Biochemist: Which surface does our nanobody cover on this DUF6894 domain-containing protein from Sphingomonadaceae?

The target is: MPRYFFHLHECGTITPDVEGQELLDDSAAQVEALRLARNIMAGEIEGGRLCLLCRIEVHDAQGTMVMAMPFKDAVVVTGL

The starting nanobody is: EVQLLESGGGEVQPGGSLRLSCAASGFTFSDASLSWYRQAPGKQREWVSVIGSSGKTKYAESVKGRFTISRDNAKNTLYLQMSSLRAEDTAVYYCAKREQTIGYLEIYWGQGTLVTVKP

Backbone model:
């Protein structure tokens, strides 16, 4: 299975993923990026913060960016 | 319970060297991706270096060629060898663990160790 790398971009810092995960395809990587973004956002909310400009960049084993998952695209915000 | 305890900070002159250590417990150390971060006074925390479970390393551009990250799986210890230190390297240095599984990502932080490079 292809290996995908989930790099976390948070307002002025990057947390690189050097391990990666084997996933079936790009579609599975997109689903994983969505889940990881929501997981991180939940932790931020527990601290009383949320940065919608943060994102996960998904790269393949060749280092090519497959997609980006901005946190604002991982959720639907209502009541604004 | 993940625990990360940094040590080895101190004062050093420009051009000097220091070796930081991070004693780790509460997880399988050899499986972990481990990083160093730093935070200078009045600035945001910035990533410095990472070492993966396979030994793959990456460095921030500002420290390439001067800093070396390493790990000792027998001692559950992460290291940062800093050389050619500059005033701008003055910061509190943090050990960090990236925990990632399907649908889960969390970063665990140590308490930090201060490095001061005197002018």
């Amino acid at each position: 299975m292809p290996r995908y790398f989930f790099h976390l971009h948070e307002c002025g810092t990057i947390t690189p993923d050097v391990e990666g995960q084997e996933l079936l395809d790009d579609s599975a990587a997109q689903v994983e990026a969505l889940r990881l973004a929501r997981n991180i956002m939940a932790g931020e909310i527990e601290g009383g913060r949320l940065c919608l400009l943060c994102r996960i960049e998904v790269h393949d084993a060749q280092g090519t960016m497959v997609m980006a998952m901005p946190f604002k695209d991982a959720v639907v915000v209502t009541g604004l | 319970e993940v625990q990360l305890l940094e040590s080895g900070g101190g004062e050093v002159q420009p051009g000097g060297s220091l070796r930081l250590s991070c004693a780790a417990s509460g997880f399988t150390f050899s499986d972990a991706s481990l990083s160093w971060y730093r935070q200078a006074p009045g600035k945001q925390r910035e990533w410095v270096s990472v070492i993966g479970s396979s030994g793959k390393t990456k460095y921030a551009e500002s420290v390439k060629g001067r800093f070396t990250i390493s790990r000792d799986n027998a001692k559950n210890t992460l290291y940062l060898q800093m050389s050619s230190l500059r005033a701008e390297d003055t910061a509190v240095y943090y050990c960090a663990k990236r925990e990632q599984t399907i649908g889960y990502l969390e970063i665990y932080w140590g308490q930090g160790t201060l490095v001061t490079v005197k002018p």

Structural biologist: It covers the target strand around T13 and T15, the loop from P16 to E19, and a helix bearing E32, N39 and I40. Numbering is sequential along each chain, with no antibody scheme. All structures and outcomes here are computed predictions, not measurements.

Biochemist: What does the binder change S33->T do in the first round?

Structural biologist: It is predicted to be deleterious. S33 in CDR1 rests against target E19, and with threonine the binder cannot be placed reliably. The extra methyl may fit poorly there.

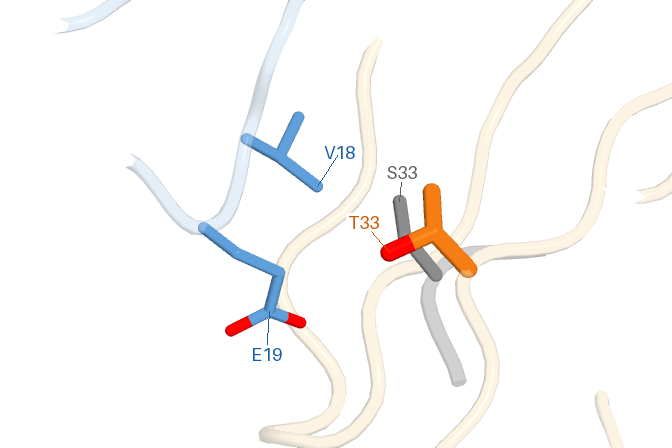
S33->T, with the old side chain gray, the new one orange, and target V18 and E19 blue. Only one of the repeated predictions is pictured each time, with dashes for its possible hydrogen bonds; the text counts only contacts that most of the models share.

Biochemist: And Y104->F, in CDR3?

Structural biologist: Predicted affinity holds steady. Tyrosine lies against target N39, while phenylalanine only grazes L36 and N39, and binder W47 gains contact with target I14. The hydroxyl seems dispensable, but the change is not kept.

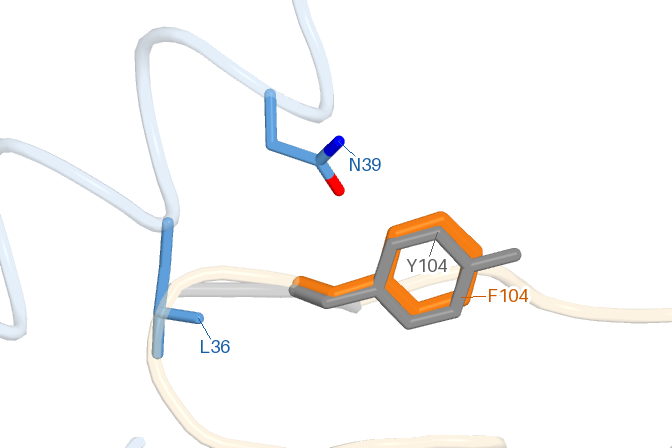
Y104->F beside target L36 and N39.

Biochemist: What about G52->Y, R98->K and I102->Y together?

Structural biologist: The modelled interface deteriorates sharply. R98 in CDR3 originally hydrogen-bonds to the target backbone at F6, T15 and P16, while G52 in CDR2 and I102 in CDR3 make only glancing contact. The variant has no dependable pose to show which change matters.

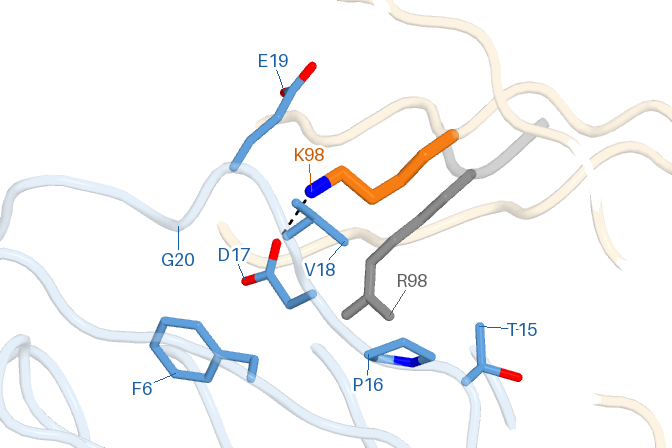
R98->K near target F6, T15, P16 and D17.

Biochemist: And I102->Y alone?

Structural biologist: That is predicted to be neutral and is set aside. The ring settles against target E32, which isoleucine merely brushes. The previous loss therefore probably involves the other changes.

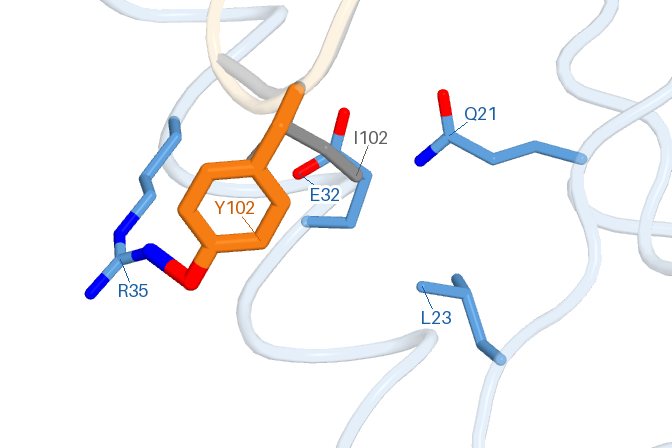
I102->Y near target Q21, L23, E32 and R35.

Biochemist: How do R98->L, Y104->S and L105->V fare?

Structural biologist: Predicted affinity falls steeply. Binder L105 normally sits against target I40, its backbone bonded to N39. All these CDR3 side chains shrink, which may cost contact surface, but the pose is too uncertain to tell.

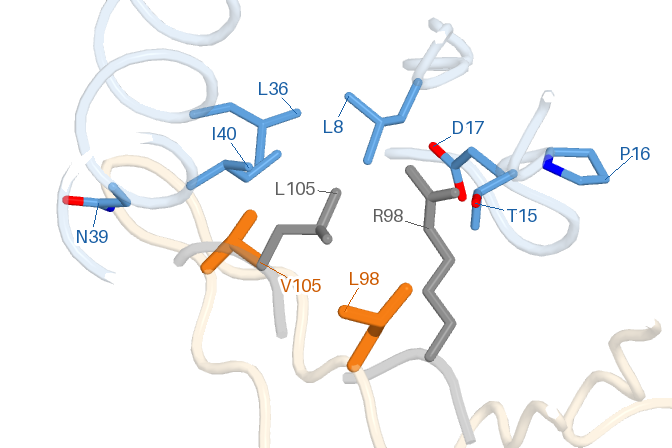
R98->L and L105->V with target T15, D17, N39 and I40.

Biochemist: What does T101->S do?

Structural biologist: The prediction is neutral, so threonine stays. Either side chain at this CDR3 position only skims target Q21, E32 and L36.

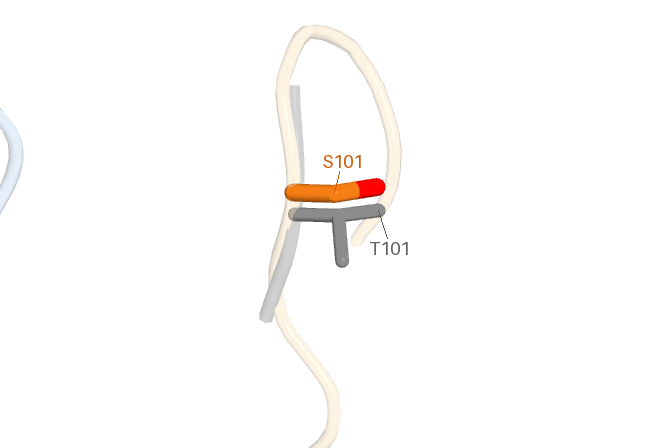
T101->S, with no target residue close enough to draw.

Biochemist: What about S53->A, G103->Q and L105->F?

Structural biologist: By the model, that design is much less likely to bind, and it finds no clear position. Alanine lacks the hydroxyl that S53 in CDR2 offers target E19. Binder G103 bonds through its backbone to target E32, so bulk there or at 105 might also crowd the helix.

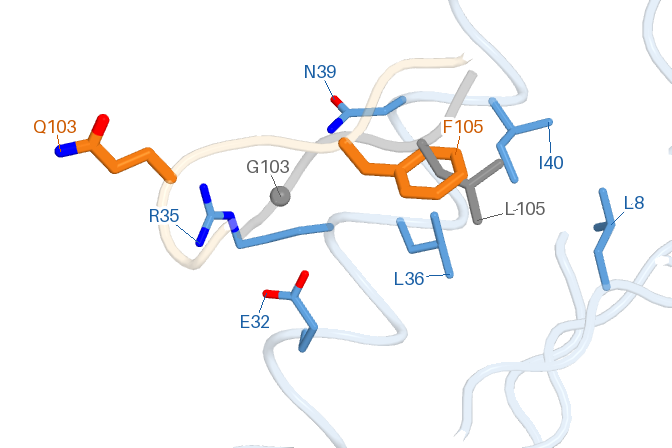
L105->F and G103->Q with target E32, L36, N39 and I40.

Biochemist: And V50->E, R98->E and I107->L?

Structural biologist: They are predicted to be strongly deleterious, with no trustworthy pose. Binder V50 originally meets target V18, and I107 meets target T15. Glutamates beside the target's nonpolar V18 and acidic D17 are plausible mismatches.

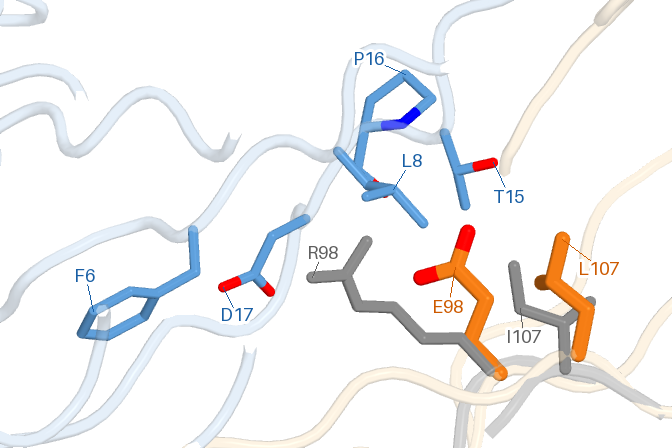
R98->E and I107->L laid onto the earlier pose, near target T15, P16 and D17.

Biochemist: What comes of R98->K, I102->Y and L105->E?

Structural biologist: Predicted affinity falls a long way, and placement is again unresolved. Putting a charge where leucine meets target I40 may be costly, though the lysine could contribute. The starting nanobody remains the best design so far.

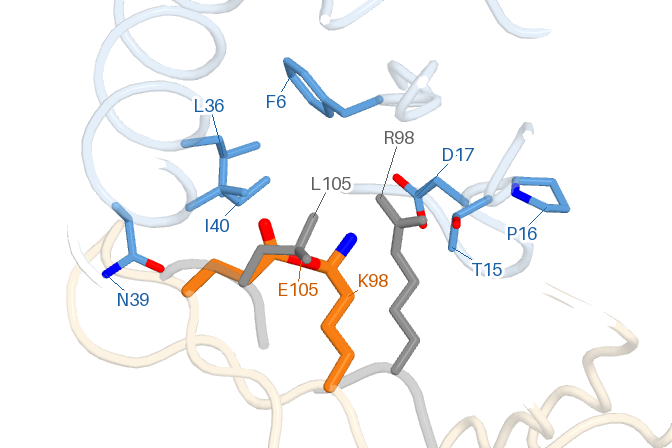
L105->E and R98->K with target T15, D17, N39 and I40.

Biochemist: What about E106->R?

Structural biologist: The modelled interface improves, making this the best design so far. The CDR3 glutamate has no lasting target contact, whereas arginine, a long hydrogen-bond donor, reaches both the backbone and side chain of target N39. Binder R98 loses its bond to target P16.

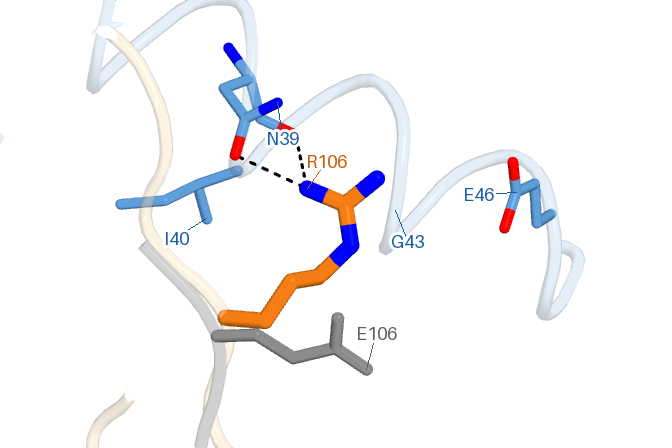
E106->R near target N39, I40, G43 and E46.

Biochemist: On that background, what do K58->L, R98->L and Q100->R do?

Structural biologist: Predicted affinity rises greatly, and all are carried forward. In CDR3, Q100 makes only light contact, but R100 forms a salt bridge with target E32, hydrogen-bonds to Q21 and lies against L36. Binder L98 trades arginine's contacts with target F6 and D17 for packing on T15, so arginine is not essential there. L58 in CDR2 keeps target V18 but releases P16.

Binder K56 also gains contact with target V18, while S33 and Y37 of the binder lose packing. R100 looks well matched to this acidic patch, but its share is not isolated.

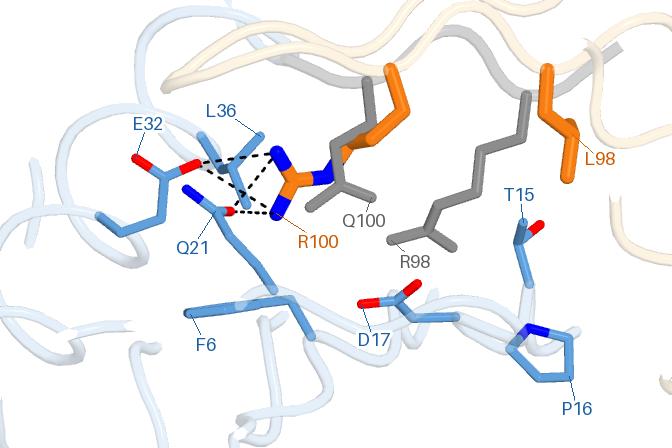
Q100->R and R98->L with target T15, D17, Q21, E32 and L36.

Biochemist: And I102->P?

Structural biologist: It is predicted to be beneficial and gives the best design so far. Proline, like isoleucine, hardly meets the target, yet binder S54 gains backbone and side-chain hydrogen bonds to target E19. Proline may steady CDR3; its own contacts do not explain the gain.

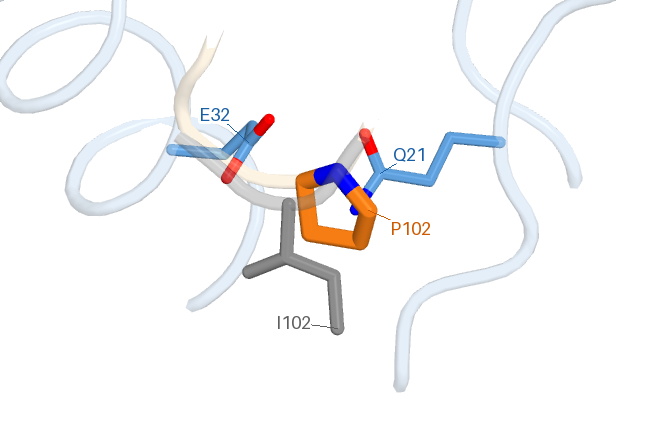
I102->P beside target Q21 and E32.

Biochemist: How about S54->H, R100->I and L105->M?

Structural biologist: The modelled interface deteriorates badly. Histidine loses the bonds to target E19. R100, by now salt-bridged to both target D17 and E32, gives way to an isoleucine that simply leans on D17. Methionine adds packing on target L8 and L36, but binder R106 lets go of target N39. The lost polar contacts seem to outweigh the added packing.

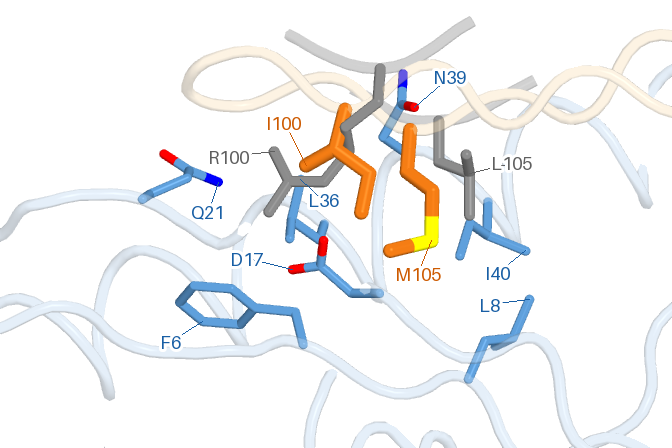
L105->M and R100->I with target L8, D17, L36 and I40.

Biochemist: What happens with R100->Q, P102->I and R106->E?

Structural biologist: The design is far less likely to bind, by the model. Glutamine cannot make the salt bridges, and glutamate disengages from target N39. Position 102 stays peripheral, while binder S54 loses its bonds to target E19.

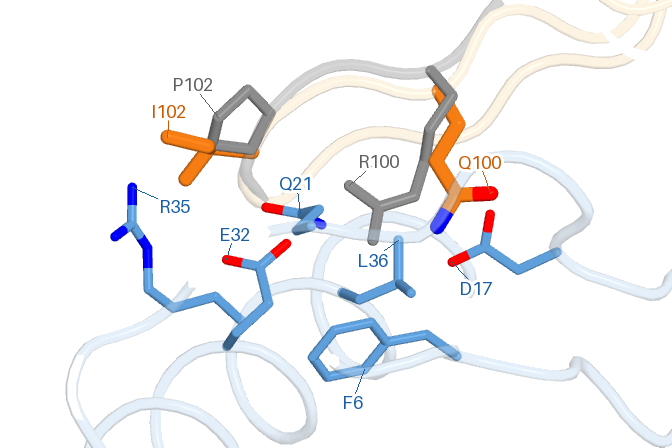
R100->Q and P102->I with target D17, Q21, E32 and R35.

Biochemist: And R106->E by itself?

Structural biologist: Predicted affinity falls, though less than in the previous round. The bonds to target N39 disappear, and binder S33 replaces S54 in bonding to target E19. This isolates a contribution from R106.

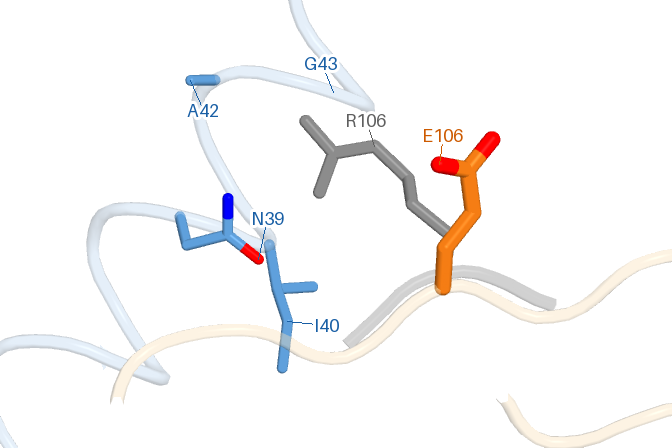
R106->E near target N39, I40, A42 and G43.

Biochemist: What about L58->K, R100->Q and P102->I?

Structural biologist: That combination is predicted to be highly deleterious. Lysine regains target P16, but the salt bridges from position 100 vanish, and binder K56 leaves target V18. Retaining L98 and R106 in the binder apparently does not compensate.

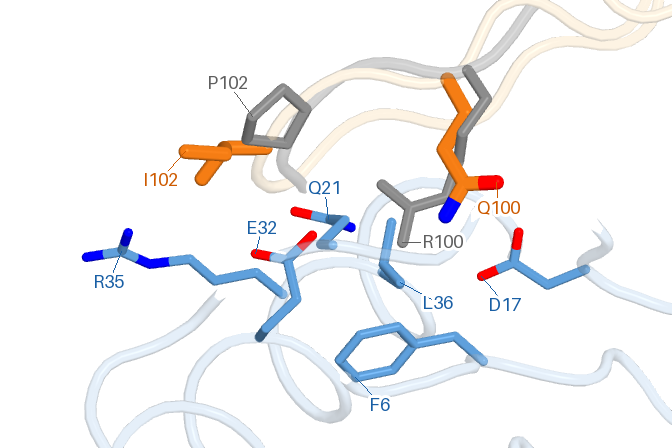
R100->Q and P102->I near target D17, Q21, E32 and L36.

Biochemist: How does R106->I fare?

Structural biologist: The modelled interface deteriorates. Isoleucine makes no persistent contact, and binder L105 and S54 lose hydrogen bonds, although G103 and S33 gain some. Since both acidic and nonpolar replacements do worse, arginine's ability to reach and donate to target N39 probably matters.

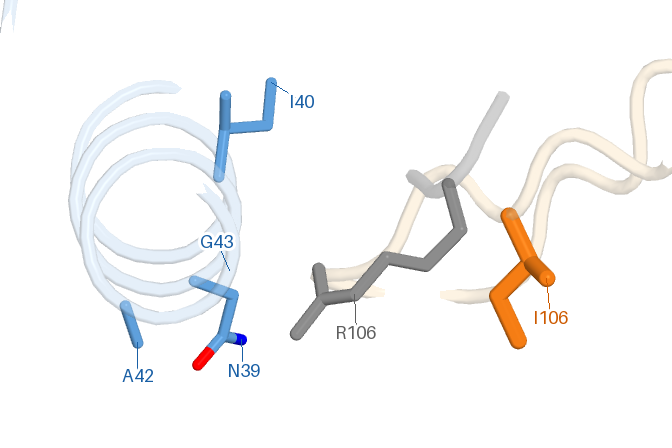
R106->I near target N39, I40, A42 and G43.

Biochemist: And S33->R, G52->R and S53->T?

Structural biologist: Predicted affinity falls sharply. Both arginines form salt bridges with target E19, but threonine loses serine's bonds to it. Binder W47 also loses its backbone bond to target T13, and V50 comes off target V18. New framework contacts from binder Q44 and R45 suggest that the bulk shifts the whole nanobody.

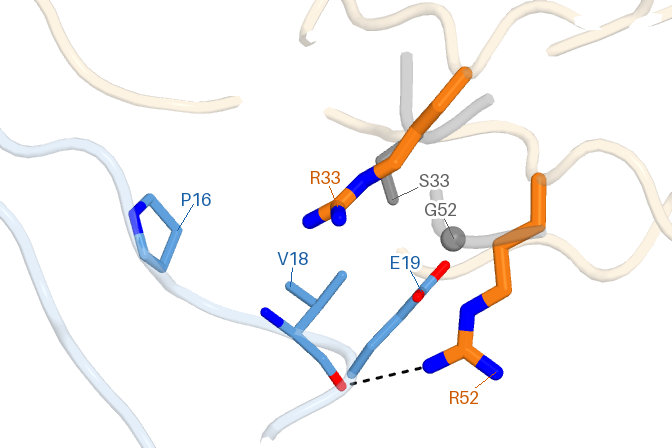
G52->R and S33->R with target P16, V18 and E19.

Biochemist: What do S33->N, S54->D and G103->D do?

Structural biologist: They make binding much less likely, by the model, and leave no convincing pose. Binder S54 and G103 previously bond to target E19 and E32, respectively, so aspartates there may be repelled. S33 has only faint contact beforehand, and asparagine's role is unclear.

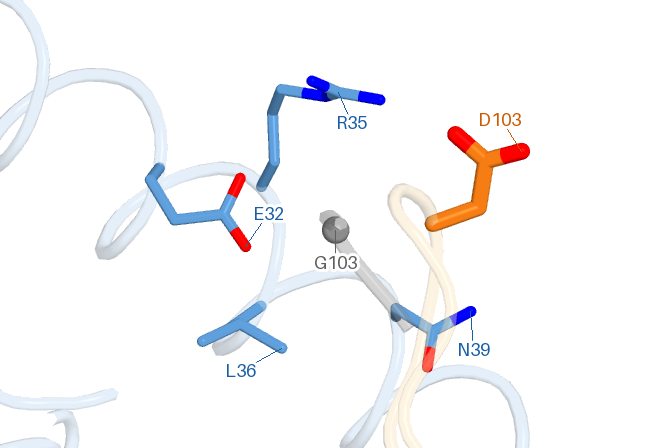
G103->D laid onto the earlier pose, near target E32, R35, L36 and N39.

Biochemist: Which design comes out best overall?

Structural biologist: The one carrying K58->L, R98->L, Q100->R, I102->P and E106->R. Its interface is confidently modelled, and its predicted affinity is far above the starting nanobody's.

Its sequence is: EVQLLESGGGEVQPGGSLRLSCAASGFTFSDASLSWYRQAPGKQREWVSVIGSSGKTLYAESVKGRFTISRDNAKNTLYLQMSSLRAEDTAVYYCAKLERTPGYLRIYWGQGTLVTVKP

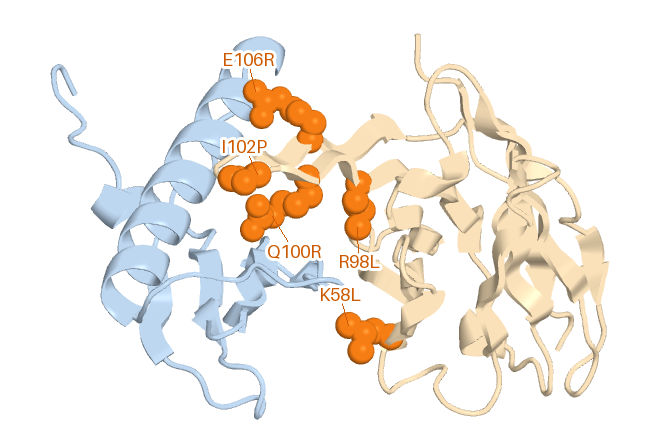
The final complex, with the target pale blue, the binder pale orange and the changed side chains as orange spheres.

Biochemist: So what does this target want from a binder?

Structural biologist: The predictions favor arginine at binder position 100, between target D17 and E32, and at 106, reaching target N39, though only 106 is tested alone. They also favor proline at 102. Binder G103, an aromatic residue at 104 and L105 line the target helix, while leucines at 58 and 98 are supported only as a group with R100.

Around target E19, they favor small hydrogen-bonding side chains, as in binder S53 and S54. Binder V50, K56 and L58 supply aliphatic packing on target V18, and framework Y37 and W47 hydrogen-bond to the target strand.

Judging mostly from combined changes, the things to avoid are acidic residues facing target D17, E19 or E32, charge at binder positions 50 and 105, and extra bulk at 33 and 52, even when it offers a salt bridge.